# A minibinder against a biliverdin-producing heme oxygenase

Our target is the biliverdin-producing heme oxygenase from an uncultured Tateyamaria sp.

Target sequence: MRDTFRTVLRRATHDDHERVDHMLSQLDITDHGGFGQFLGIHSTCFQAMRDATPEPSIAHAALSDMLLRIGQDLEKLSESAIVGEVPTLAPVDPLALDYVLEGSRLGTRVLKTQWMETADARVTQADRYFSMVTDAGRWREVCETLSAIDPQSPRATAIIADARALFEMFYTVSKTRIQPTDACPHRAPDA

Starting binder: MRFSREEYRELSMIVWYFIFGRESPAAAEFIASDGFDEFIKNHTAPELFAKLLRLAEEEERRR

The predicted pose of the binder on its target:
């Protein structure tokens, strides 16, 4: 049986995606601090993605809406967004961006369920990002378009590389915020 | 909380499997629905997997 390009893409990015999920899952998004870190990571990454996206586009509009919602939530949390080190992305294939963006939006449903368990009123009030409507129809369209790509084409190779670069950005930004190296263990010897 | 962080990660991996691995529109529609939120409140990760698998298999059998 011949693999569709969608299957090839999923296999090629599986480990990248899993690594990002593992890193983000360390955040307690029911807590004010953990939710602020979650939003800050996404703000940073979505800004980099929007900067790399031509206007007009569906993706640019979606990223703009998400960034607006995150900004409103960070204001409610009395947290300033830390965006001083937004990565610069090389231009990416629009399908790679759609794949990562729309797949992650649909996959965020479990995070919303976790977030809804909060007992912190500050977190409850910061509800603009998670009140965003999830649209399985858009994901279906992206998947149909990907399935039409010839897996052996130069475009297929570019889409894989670009999707991996996007996941790598999420991983790097997440790791920096969650596991900073500023705690280099200057453990004084007991003597 | 009803689930540990590791249990929430397990739920996420199940969702991603059905979105990306099975390529199931029926599973994706359920995941996007309010029914998913209610299901997660009352069920375990293995029960979610079984639910999504039934949806995907029923869909695959239709012509």
């Amino acid at each position: 049986m011949r693999d569709t390009f969608r299957t090839v893409l999923r296999r090629a990015t599986h480990d990248d995606h899993e690594r990002v999920d593992h890193m983000l899952s360390q955040l307690d998004i029911t807590d004010h601090g953990g939710f602020g870190q979650f939003l800050g990571i996404h703000s940073t990454c979505f800004q980099a993605m929007r900067d790399a996206t031509p206007e007009p586009s569906i993706a640019h509009a979606a990223l703009s809406d998400m960034l607006l919602r995150i900004g409103q939530d960070l204001e409610k949390l009395s947290e300033s967004a830390i965006v001083g080190e937004v990565p610069t992305l090389a231009p990416v294939d629009p399908l790679a961006l759609d794949y990562v963006l729309e797949g992650s939006r649909l996959g965020t449903r479990v995070l919303k369920t976790q977030w809804m368990e909060t007992a912190d009123a500050r977190v409850t009030q910061a509800d603009r990002y998670f009140s965003m409507v999830t649209d399985a129809g858009r994901w279906r369209e992206v998947c149909e378009t990907l399935s039409a790509i010839d897996p052996q084409s130069p475009r297929a190779t570019a889409i894989i590389a670009d999707a991996r670069a996007l996941f790598e950005m999420f991983y790097t930004v997440s790791k920096t915020r969650i596991q900073p190296t500023d705690a280099c263990p200057h453990r004084a010897p007991d003597a | 909380m009803r689930f540990s962080r590791e249990e929430y990660r397990e739920l996420s991996m199940i969702v991603w499997y059905f979105i990306f691995g099975r390529e199931s529109p029926a599973a994706a529609e359920f995941i996007a629905s309010d029914g998913f939120d209610e299901f997660i409140k009352n069920h375990t990760a293995p029960e979610l997997f079984a639910k999504l698998l039934r949806l995907a298999e029923e869909e695959e059998r239709r012509r």

Every structure and effect here is a prediction, and none rests on a binding measurement.

## The binder's helix 2 and N-terminal loop

We begin with P25Q in helix 2, which is predicted to improve binding greatly. Proline only grazes the target's R140, whereas glutamine rests against it and hydrogen-bonds to the backbone of A136. Binder E29 also reaches target A136, while binder I31 leaves target L106. The longer, polar side chain probably supplies an anchor that proline cannot. This design becomes the current lead.

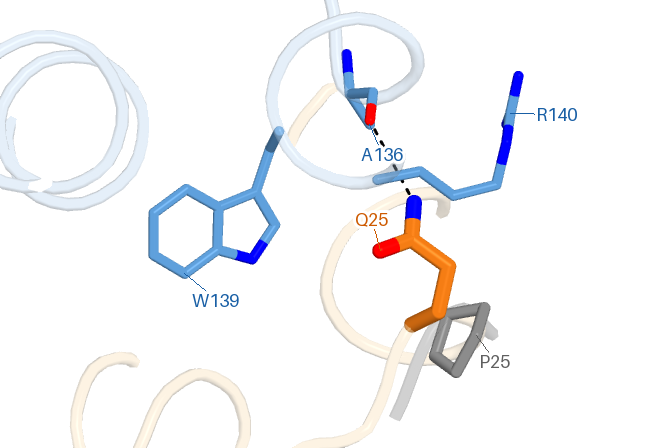
P25Q beside target A136, W139 and R140, with the old side chain gray, the new one orange and target residues blue. These views use one predicted model apiece and draw its polar contacts as dashes; the description keeps to bonds found in a majority of the models.

Next comes R2Y, in the N-terminal loop, and the prediction is that it impairs binding. Tyrosine keeps the backbone hydrogen bond to target E117 and adds packing there, but binder E29 loses target A136. Removing a positive charge beside a glutamate may be the cost, so we keep arginine.

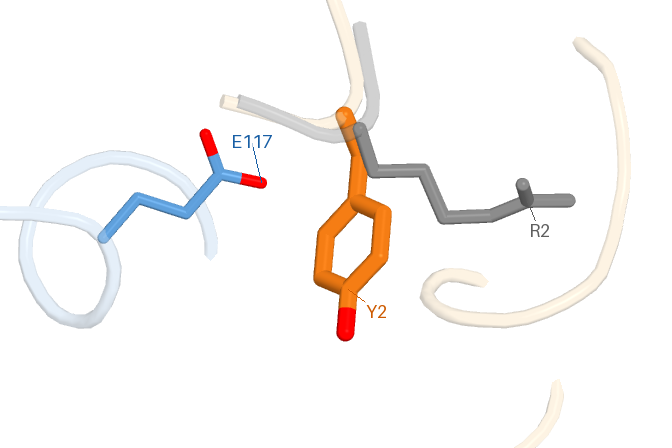
R2Y with target E117.

## Along the binder's helix 1 and the loop before it

Y8W, in helix 1, leaves predicted binding about where it is. Tyrosine lies against target T113 and Q114, and tryptophan extends that footprint to V110 and E117. The larger ring fits without an evident benefit, and tyrosine stays.

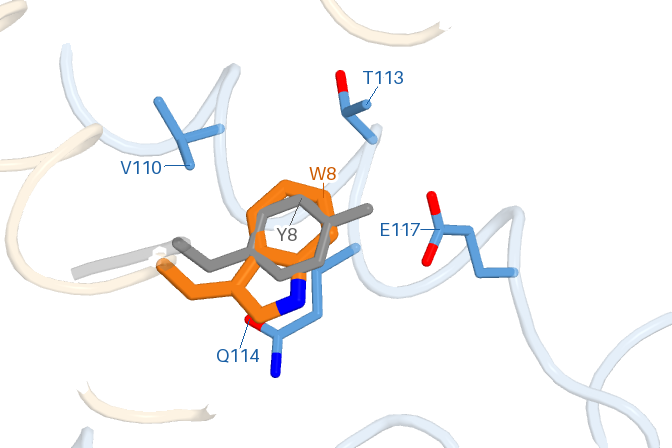
Y8W with target V110, T113, Q114 and E117.

One residue along, R9L is expected to impair binding. Arginine just brushes target S25, while leucine settles against D21. A hydrocarbon side chain is probably a poor partner for this polar, acidic patch, and we leave the mutation behind.

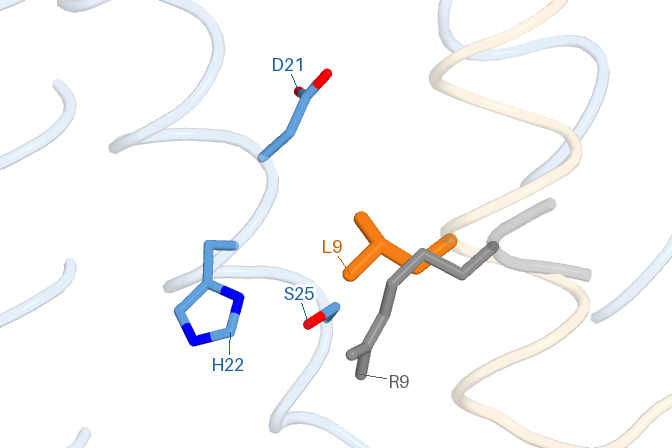
R9L with target D21, H22 and S25.

With F20Q, toward the end of helix 1, we see a predicted improvement in binding. Phenylalanine contacts target R10, Y99, G103 and W139. Glutamine gives up G103 but still packs against the others, and it hydrogen-bonds to Y99. An amide may suit this site because it can both lie against the rings and satisfy the tyrosine hydroxyl. Q20 joins Q25 in the current lead.

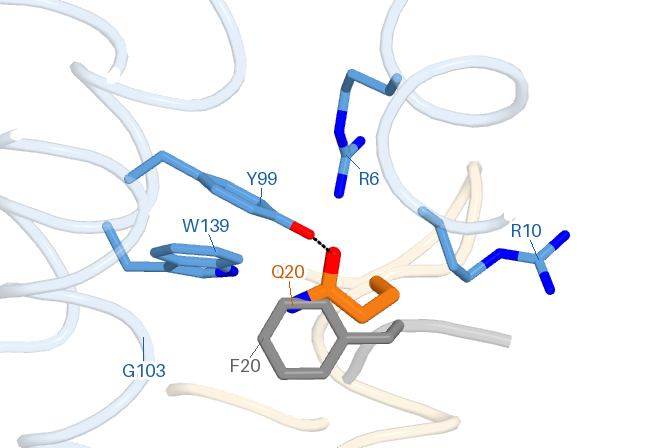
F20Q with target R6, R10, Y99, G103 and W139.

Back in the N-terminal loop, R2K makes little difference to predicted binding. The backbone hydrogen bond to target E117 persists, though binder M1 loses touch with target T30. Set beside the tyrosine result, this suggests that positive charge matters more than which residue carries it. We stay with R2.

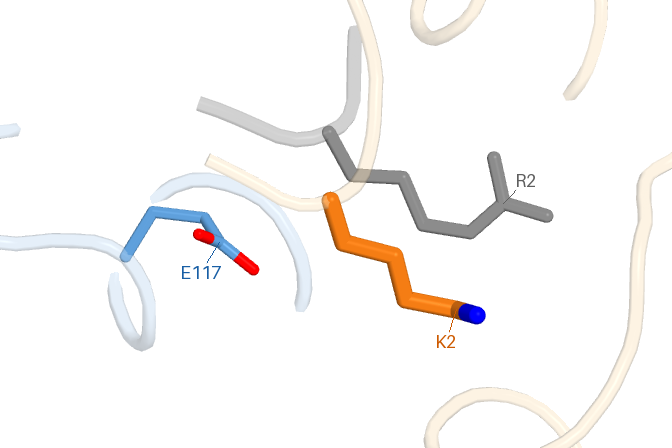
R2K with target E117.

The next design pairs Y8F with L11E, both in helix 1, and is predicted to impair binding severely. Tyrosine packs against target Q114 and hydrogen-bonds to E117, but phenylalanine, lacking the hydroxyl, turns up at S25. Leucine's contact with target V110 gives way to a glutamate that scarcely reaches T113. The binder's M1 and R2 lose their contacts too, while its K41 meets target M116. Either the missing hydroxyl or the new charge near a hydrophobic patch could be responsible, and we keep neither mutation.

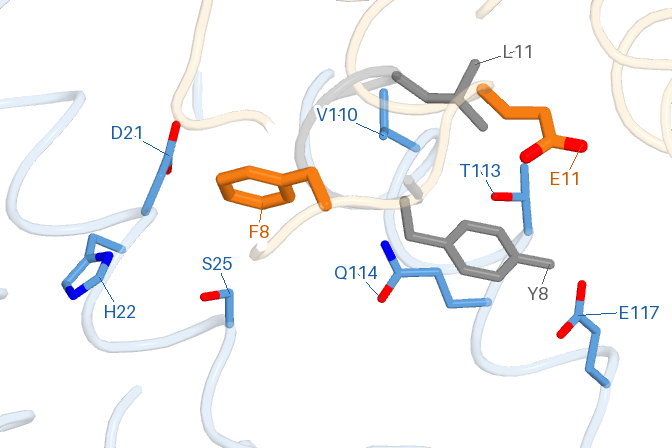
Y8F and L11E with target D21, H22, S25, V110, T113, Q114 and E117.

For W16Y, in the middle of helix 1, the predicted effect is roughly neutral. Tryptophan touches target H17, G103 and F167. Tyrosine holds on to H17, trades the others for R10 and H14, and hydrogen-bonds to H14. The gains may simply offset the losses, and the current lead retains W16.

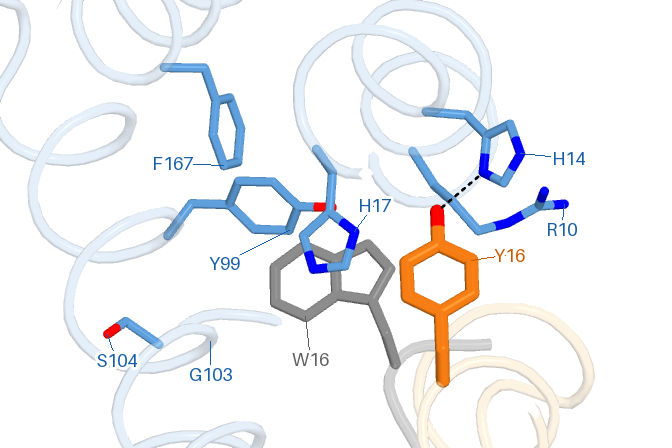
W16Y with target R10, H14, H17, Y99, G103, S104 and F167.

## Around the target's L106 and V110

A32L, in binder helix 2, is predicted to impair binding sharply. Alanine sits against target T134, and leucine reaches L106 and A136 as well. Added contact alone does not explain the loss, but the bulkier side chain may crowd a close approach between the proteins. Alanine remains.

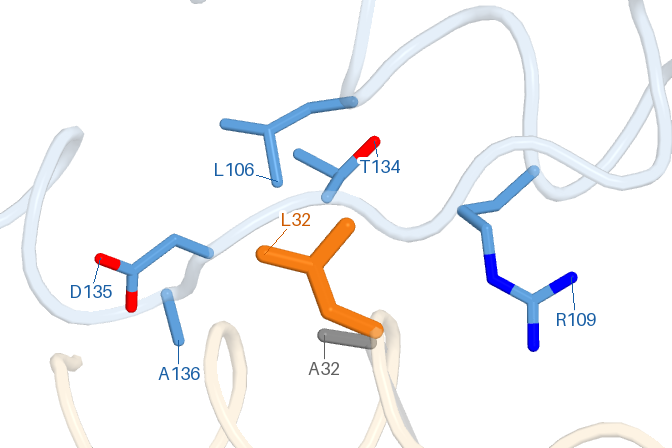
A32L with target L106, R109, T134, D135 and A136.

Now we combine Y8K and I19H in helix 1, and predicted binding is heavily impaired. In the current lead, Y8 engages target Q114 and E117, while I19 nestles against target G103, L106 and W139 and makes backbone hydrogen bonds to R6 and W139. The mutant has no reliable modelled pose, so we cannot describe its contacts. Losing an aromatic ring or making a hydrophobic contact more polar could each hurt. Both mutations are dropped.

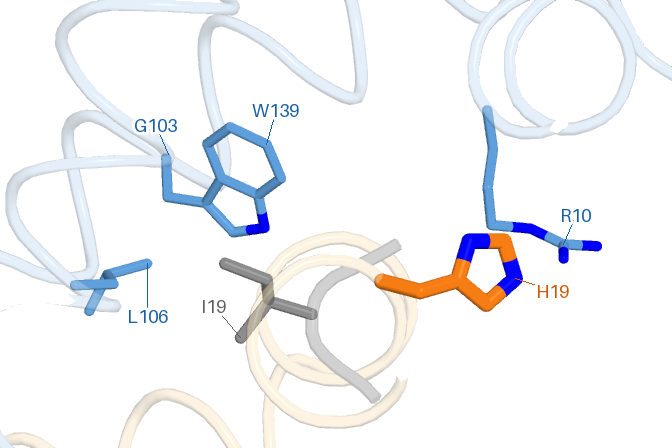
I19H, laid onto the earlier design's pose, with target R10, G103, L106 and W139.

V15I, also in helix 1, has no appreciable effect on predicted binding. Both branched, hydrophobic side chains lean on target V110, and the extra carbon finds no new partner. We continue with valine.

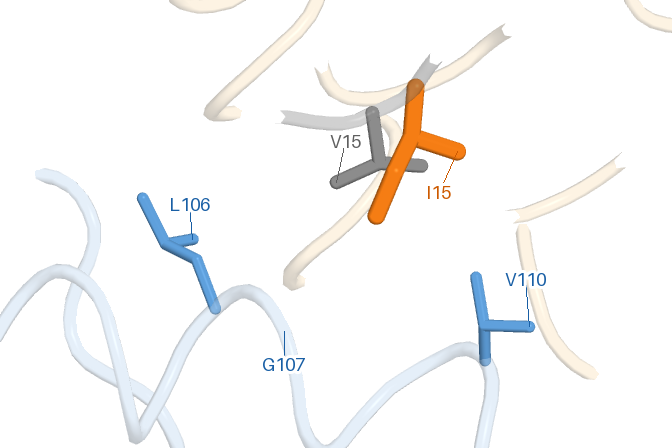
V15I with target L106, G107 and V110.

## The binder's helix 3 and the target's polar patches

Together, F3K in the N-terminal loop and D37I in helix 3 are predicted to improve binding. F3 has no lasting contact, whereas K3 takes over from R2 the backbone hydrogen bond to target E117. D37 forms a salt bridge with target R109, while isoleucine lies against R109, K112 and M116, whose long side chains offer hydrophobic surface. Elsewhere, binder R2 packs against target E117, binder Y8 and W16 gain hydrogen bonds to the target's T113 backbone and H17 respectively, and binder M1 leaves target T30. We cannot divide the credit, and both mutations enter the current lead.

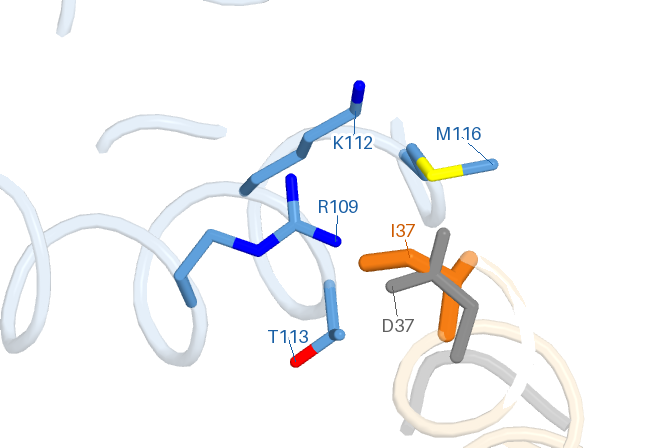
D37I with target R109, K112, T113 and M116.

Next door in helix 3, F36M brings a large predicted impairment of binding. Phenylalanine rests on target R109 and V110, but with methionine the complex cannot be placed with confidence. A flat, rigid ring probably gives support that a flexible chain cannot, so F36 stays.

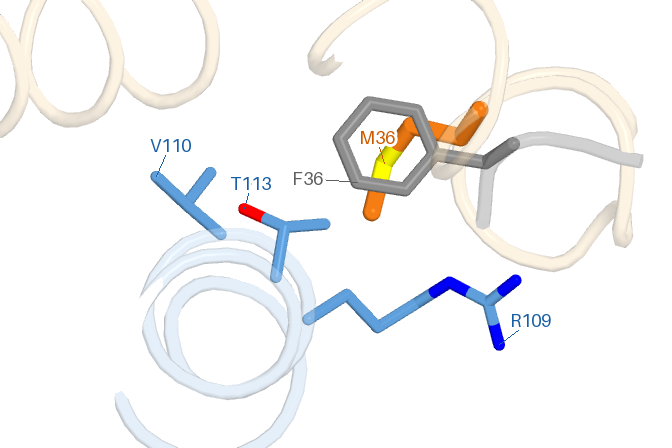
F36M with target R109, V110 and T113.

Pairing R5Q in helix 1 with R62A in helix 4 leaves predicted binding essentially unchanged. R5 hydrogen-bonds to the backbone of target S25 and Q26, and glutamine bonds to Q114 instead, perhaps an even trade. Position 62 has no persistent target contact with either side chain. Neither mutation is carried forward.

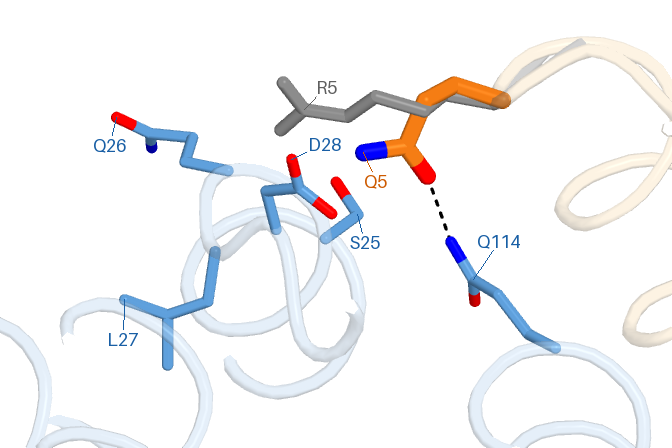
R5Q with target S25, Q26, L27, D28 and Q114.

With R9N in helix 1, predicted binding holds about level. In the current lead, R9 hydrogen-bonds to target S25 and the backbone of D21, while asparagine only skims S25. Binder R2, R5 and Q20 also lose interactions with target E117, Q26 and Y99 respectively. The contacts do not explain this tolerance, though comparison with leucine suggests that polarity matters here more than charge. We keep arginine.

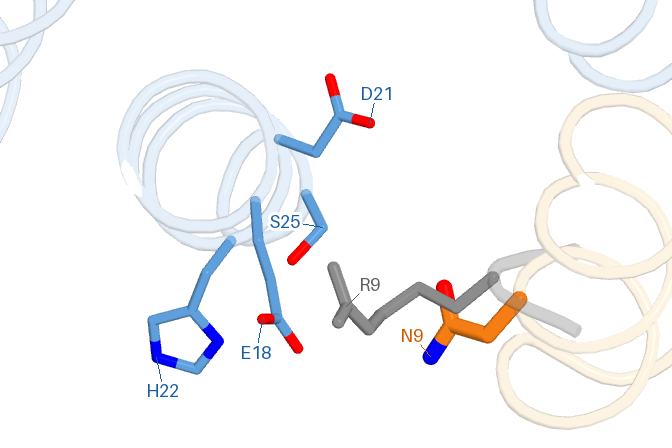
R9N with target E18, D21, H22 and S25.

## What this target wants

The best design carries F3K, F20Q, P25Q and D37I. It has a confidently modelled interface and is predicted to bind far better than the starting binder.

Its sequence: MRKSREEYRELSMIVWYFIQGRESQAAAEFIASDGFIEFIKNHTAPELFAKLLRLAEEEERRR

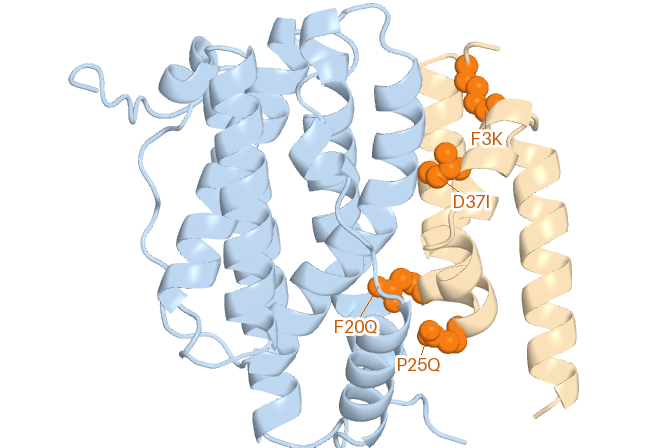
The whole final complex, with the target pale blue, the binder pale orange and side chains that differ from the start as orange spheres.

The predictions favor glutamine at binder positions 25 and 20, where it combines packing with hydrogen bonds to the target's A136 backbone and Y99 respectively. They favor the phenylalanine ring at binder position 36, against target R109 and V110, and a small residue at position 32, beside target T134. Binder K3 and I37 are favored as a pair.

Near target E117, the predictions support a positive charge at binder position 2 and tyrosine or tryptophan at position 8. Binder position 9 appears to need polarity, while 15 accepts valine or isoleucine and 16 accepts tryptophan or tyrosine. Keeping binder L11 and I19 hydrophobic is prudent, although neither is tested alone.

The predictions argue against tyrosine at binder position 2, leucine at 9 or 32, methionine at 36, and the pairs Y8F with L11E and Y8K with I19H. Across these designs, touching more of the target counts for less than matching its local shape and polarity.